The target is an Enterocloster HAD hydrolase, family IA, variant 3.

Target sequence: MMRRKSDGPVRALLLDFDGVICQTETYKLDRMMEYFGELGLRAGPREIYRLAGGVIGEKEAILDQIFGGQERYRKVREQALGFRPPMPAYGDVMTPGIAGTLEAVKGRGLQIAVASNSGRERLRRALSECGILRYFDCIAPAFDLGRRKPDPCVYRYAMEQLGAAPGECLVVEDSAIGIQAGKAAGAMVIALKDRDGAIDQRMADVIITQIGEILDYLS

Starting minibinder sequence: MTEFEKYVANLDPEERALYERLKARFEKTKKEQGGEDDDEFFSDWFTVATYIVIYEYRMERKQ

Computed backbone of the complex, before any changes:
């Protein structure tokens, strides 16, 4: 299987933010597991992921597992579960190797966009806090565009802003809906494997384990 | 409507009262932490917490 199909060399890198530039999802999952564990609940990454996004019919089985199927679990209270962790300091949750990878990509003369379901101001602030804003030629905020992933709009917008054809673009994603959006936009999609193996990434053209591996697909 | 929104819409009056107290507490904690302006980041947390609290309540009623 060819790893890339294009009409020419890759000219643009289009990156998701959450789970690609910053490991914000693992921060959130870790805080959930720690907090729920303190309450006596058995909630791992797969249970949390499925419960947050699953269909209603699946939830009872997942909840039975979280409570351990036992009458003698510790009672939870809305007061305890009303707590939320603070936002991460984005510099503390940067994907290992991302800054060096972005520097190398720019050194090869490529354009870089971030394409996310989040709003422009959150994305700009986060990239600035990480000290990497200067590498980005485009911020594509699906929230502000009014069409969220898995709709390809955010990637098509980025392509238009960068003047790059879909076949000249490399999309890096971690989520099923993001992979779907990138492929629907006509780009080659690389998935960055999530830490816990909880995300179905089989629709991606390539799955990598370290962000620096994208450099192997630019030439 | 999201699946969560559909779930909340179908809560009975006692379950809804519990949901509203959880929501109020979650918002209070948010404000105490500086009032973060991107609730989407924590929507998964609140969704999971809601399912857990309502599930516990329903189990308690069955006992």
């Amino acid at each position: 299987m060819m790893r890339r199909k294009s009409d020419g060399p890759v000219r643009a890198l289009l990156l998701d933010f959450d789970g690609v530039i910053c490991q914000t999802e693992t921060y959130k999952l870790d805080r959930m597991m720690e907090y729920f564990g303190e309450l006596g609940l058995r909630a791992g990454p797969r249970e949390i992921y499925r419960l947050a996004g699953g269909v209603i019919g699946e939830k009872e089985a997942i909840l039975d597992q979280i409570f351990g199927g036992q009458e003698r679990y510790r009672k939870v209270r809305e007061q305890a579960l009303g707590f939320r962790p603070p936002m991460p300091a984005y510099g503390d949750v940067m994907t290992p190797g991302i800054a060096g990878t972005l520097e190398a990509v720019k050194g090869r003369g490529l354009q870089i966009a971030v394409a996310s379901n989040s709003g422009r101001e959150r994305l700009r602030r986060a990239l600035s806090e990480c000290g990497i804003l200067r590498y980005f030629d485009c911020i594509a905020p699906a929230f502000d565009l009014g069409r969220r992933k898995p709709d390809p709009c955010v990637y098509r917008y980025a392509m238009e802003q960068l003047g790059a054809a879909p076949g000249e673009c490399l999309v890096v994603e971690d989520s099923a809906i993001g992979i779907q959006a990138g492929k629907a936009a006509g780009a080659m999609v690389i998935a960055l494997k999530d830490r816990d193996g909880a995300i179905d990434q089989r629709m991606a053209d390539v799955i990598i384990t370290q962000i620096g591996e994208i450099l192997d697909y630019l030439s | 409507m999201t699946e969560f929104e559909k779930y909340v819409a179908n809560l009975d009056p006692e379950e809804r009262a519990l949901y509203e107290r959880l929501k109020a507490r979650f918002e209070k904690t948010k404000k105490e932490q500086g009032g973060e302006d991107d609730d989407e980041f924590f929507s998964d947390w609140f969704t999971v917490a809601t399912y857990i609290v309502i599930y516990e309540y329903r189990m308690e009623r069955k006992q």

Nothing here is measured in a lab: the structures are predicted, and each effect is judged by how the prediction model scores the interface.

## Variant 1: Q33W/E40W

We begin with Q33W/E40W, in the binder's second and third helices, and predicted binding is about unchanged. Position 33 trades a hydrogen bond to the backbone of target R84 for packing against P85, P86 and M87. Position 40 gives up its salt bridge to target R148 and rests against target K28. The new packing may simply offset the lost polar contacts. The starting design remains the current lead.

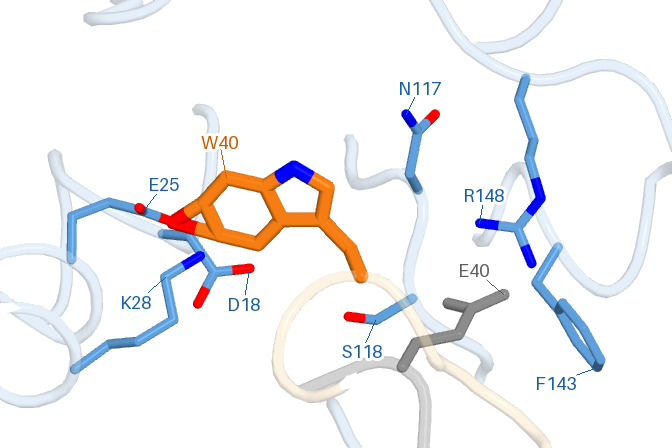
Here is E40W near target K28, N117 and R148, with the old side chain in gray, the new one in orange and target residues in blue. Dashes in these pictures mark polar contacts in a single prediction; the description keeps to bonds found in a majority of the models.

## Variant 2: L22F/E56T

L22F/E56T is predicted to bind better. In helix 2, either side chain at position 22 touches target L81. In helix 3, E56 meets only target Y73, whereas threonine nestles against F67, Y73 and V76, and its backbone hydrogen-bonds to target R77. A small, uncharged residue plausibly suits this largely nonpolar patch, though the pair alone cannot tell us which substitution matters. We carry both forward.

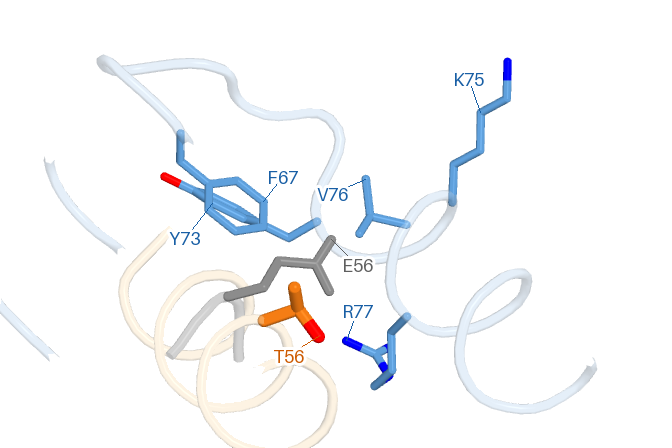
E56T is shown with target F67, Y73, V76 and R77.

## Variant 3: M59Y/Q63I

At the binder's C-terminal end, M59Y/Q63I is inferior to the current lead by the score. Both original residues lie against target Y73. Tyrosine at 59 keeps that contact, but isoleucine at 63 finds no stable partner. The cost could come from that loss or from the bulkier ring at 59, and we keep neither.

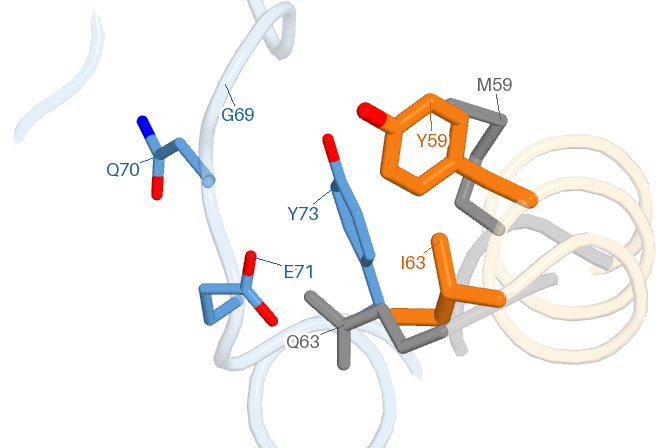
M59Y/Q63I appears beside target Q70, E71 and Y73.

## Variant 4: F26Y

F26Y, in helix 2, makes no real difference to the score. The phenylalanine has no consistent target contact in the current lead, while tyrosine lies against target R84 and hydrogen-bonds to it. An extra hydrogen bond need not pay, perhaps because water serves these groups equally well. The binder keeps F26.

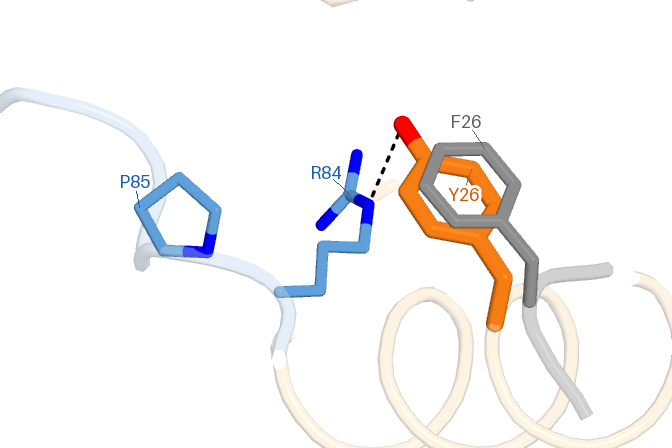
This view shows F26Y with target R84 and P85.

## Variant 5: D38F/Y57S

With D38F/Y57S, predicted binding stays about level. In the loop before helix 3, position 38 keeps touching target M87 but loses its salt bridge to R122. Binder E40 picks up a bridge to that arginine, which may compensate. In helix 3, both tyrosine and serine at 57 only graze target R77. Neither substitution is retained.

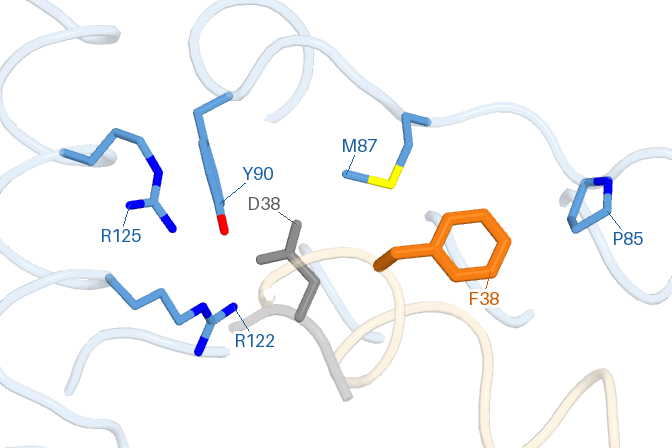
D38F is drawn with target M87, Y90, R122 and R125.

## Variant 6: T56V

Now take T56V, which is predicted to bind worse. Valine is about the size of threonine, with a methyl in place of the hydroxyl, and it still contacts target F67, Y73 and V76. It touches target R77 too, but the backbone hydrogen bond to that residue disappears, as does binder V53's contact with it. Threonine may therefore help seat this stretch of helix in a way that shape alone does not. T56 stays.

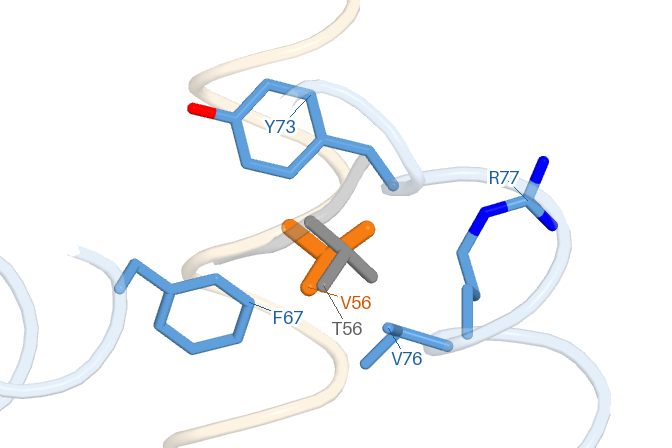
We see T56V among target F67, Y73, V76 and R77.

## Variant 7: A49G

A49G, midway along helix 3, scores on a par with the current lead. Alanine only brushes target Y35, and glycine makes no lasting contact, so the methyl seems to contribute little to the interface. We stay with alanine.

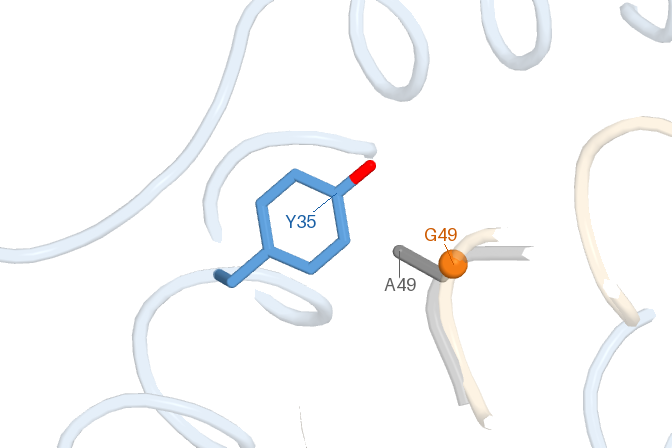
A49G is pictured next to target Y35.

## Variant 8: F41D

Near the start of helix 3, F41D is superior by the score. Phenylalanine lies against target Y27, K28, M87 and P88. Aspartate keeps the M87 contact and forms salt bridges with target K28 and R122, although it also approaches the target's acidic D18 and E25. Elsewhere, binder E32 gains a bridge to target R84, and binder D38 a hydrogen bond to the backbone of target R122. Charge pairing looks like one workable way to occupy this mixed site. D41 joins the current lead.

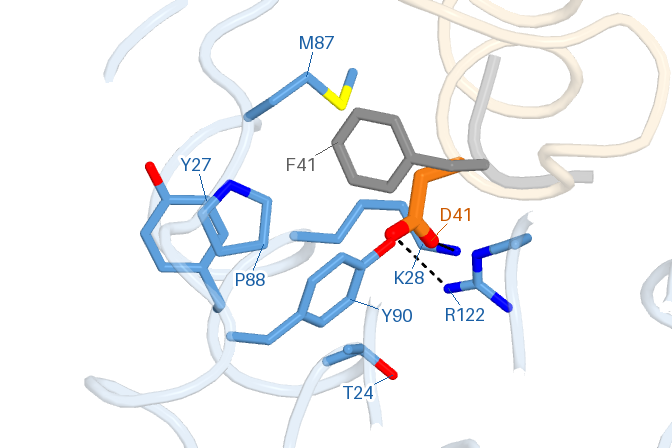
F41D is shown amid target Y27, K28, M87, P88 and R122.

## Variant 9: F22Y/T29Y

The helix 2 pair F22Y/T29Y leaves the score essentially where it is. Position 22 contacts target L81 with or without the hydroxyl. Tyrosine at 29 keeps threonine's contact with target R84 and adds packing and a hydrogen bond at P85, whose backbone loses its bond to binder Q33. That looks like an exchange with no net gain, and we leave both behind.

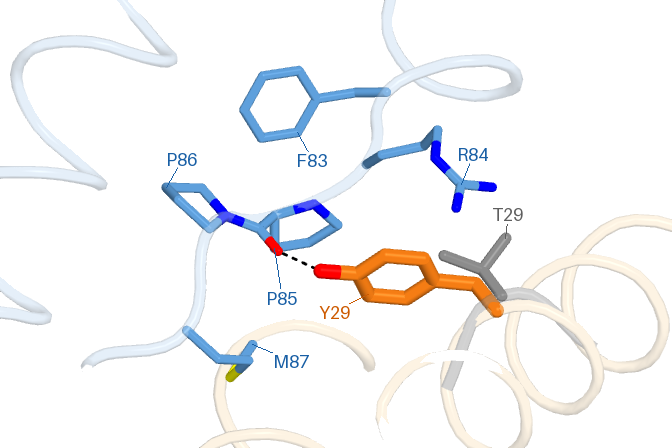
Here T29Y appears alongside target F83 through M87.

## Variant 10: W45F/Y57H

W45F/Y57H, in helix 3, is predicted to bind about as well as the current lead. Tryptophan at 45 sits among target R31, M32, Y35, F83 and P85 through M87. Phenylalanine keeps most of these, losing Y35 and adding target K28, so a smaller aromatic ring appears adequate. Histidine at 57 makes less contact with target R77 than tyrosine does. The current lead stands.

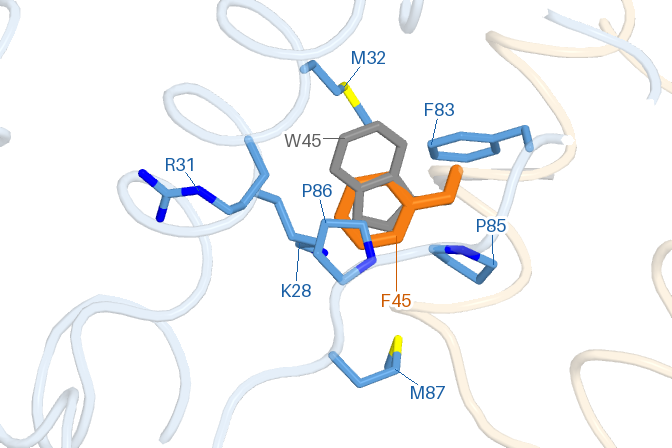
W45F is displayed with target R31, M32, F83 and P85.

## Variant 11: F22L

Restoring the starting leucine with F22L has no appreciable effect on the score. Both side chains meet target L81, which seems content with either nonpolar partner. This suggests that E56T drives the gain in variant 2, although the background now differs. We continue with F22.

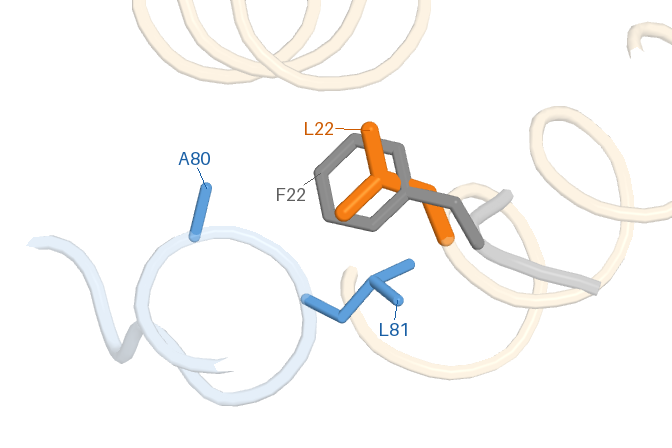
This close-up shows F22L by target A80 and L81.

## Variant 12: D41W

D41W roughly ties with the current lead by the score. The salt bridges to target K28 and R122 go, along with the nearby like charges, and tryptophan spreads over target Y27, K28 and P86 through P88. So a negative charge is not essential here, and broad packing may substitute for it. The contacts do not clearly explain why phenylalanine fares less well. We keep D41.

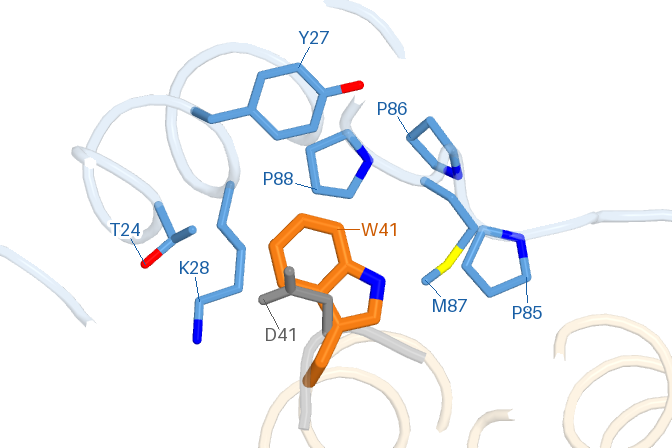
D41W is seen with target Y27, K28, P86, M87 and P88.

## Variant 13: K28R/G35V

The binder carrying K28R/G35V is predicted to bind better. Its position 28, in helix 2, has no persistent target contact as lysine or arginine. Loop position 35 goes from no regular contact to skimming target M87. Direct contacts thus explain little. Binder R25 does gain hydrogen bonds to the backbone of target G82 and F83, hinting at a shift in how helix 2 sits. Both substitutions go forward, and we cannot credit either alone.

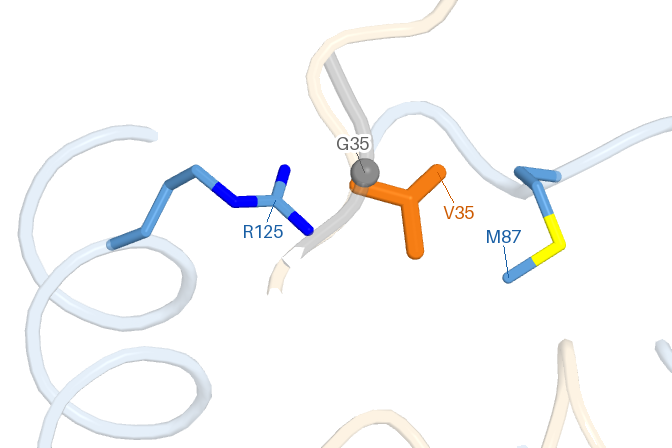
G35V is drawn near target M87 and R125.

## Variant 14: T29V/D39N

For T29V/D39N, the prediction is much the same as for the current lead. Valine preserves position 29's contact with target R84. In the loop, asparagine loses the salt bridge from binder D39 to target R122, while the backbone of binder G34 gains a possibly compensating hydrogen bond to target R125. We adopt neither substitution.

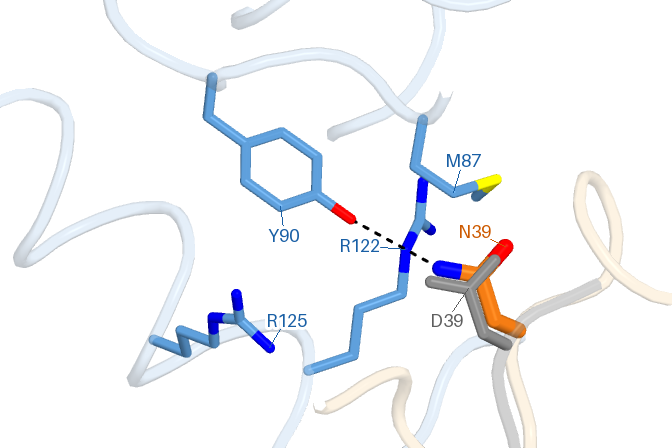
D39N appears with target M87, Y90, R122 and R125.

## Variant 15: E40D

E40D, at the start of helix 3, is neutral by the score. The shorter acid loses the salt bridge to target R148 and only lightly touches N117 and S118, suggesting that this bridge is dispensable. E40 remains.

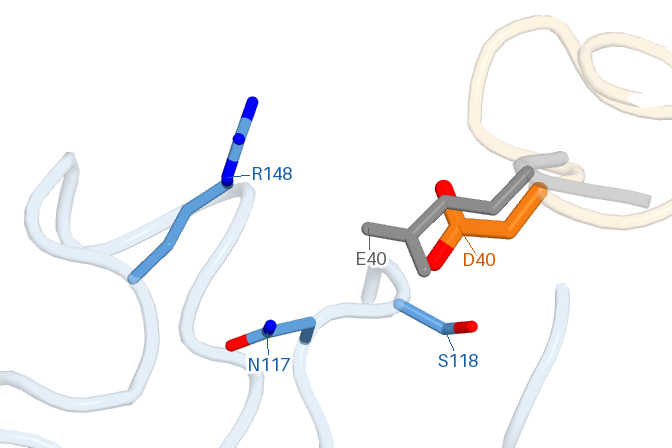
E40D is shown beside target N117, S118 and R148.

## What the target wants

The best design overall is variant 13, which carries L22F/K28R/G35V/F41D/E56T. It is predicted to bind far better than the start, with a confidently modelled interface.

Its sequence is: MTEFEKYVANLDPEERALYERFKARFERTKKEQGVEDDDEDFSDWFTVATYIVIYTYRMERKQ

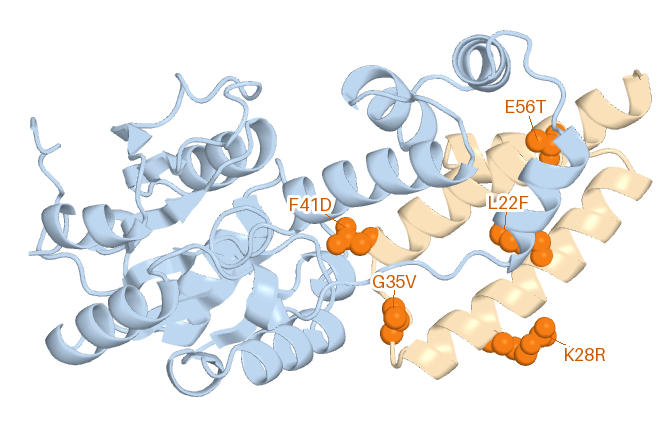
The whole complex shows the target in pale blue and the binder in pale orange, with side chains that differ from the start as orange spheres.

The predictions favor a binder whose third helix presents a largely nonpolar face. An aromatic residue at 45, tryptophan or phenylalanine, sits by target M32, F83 and P85. Binder V48, I52 and Y55, never varied here, extend that face across target F36, L51, L63 and F67. The clearest preference is for threonine at 56, against target F67, Y73, V76 and R77.

Around this core, the predictions favor aspartate or tryptophan at 41, facing target K28, and accept leucine or an aromatic ring at 22, on target L81. They also favor binder R28 and V35 together, apparently through an indirect effect.

By the score, the things to avoid are valine and probably glutamate at 56, phenylalanine at 41, and the M59Y/Q63I pair. Extra aromatic bulk or hydrogen bonds along the target's R84 to M87 loop do not by themselves improve predicted binding.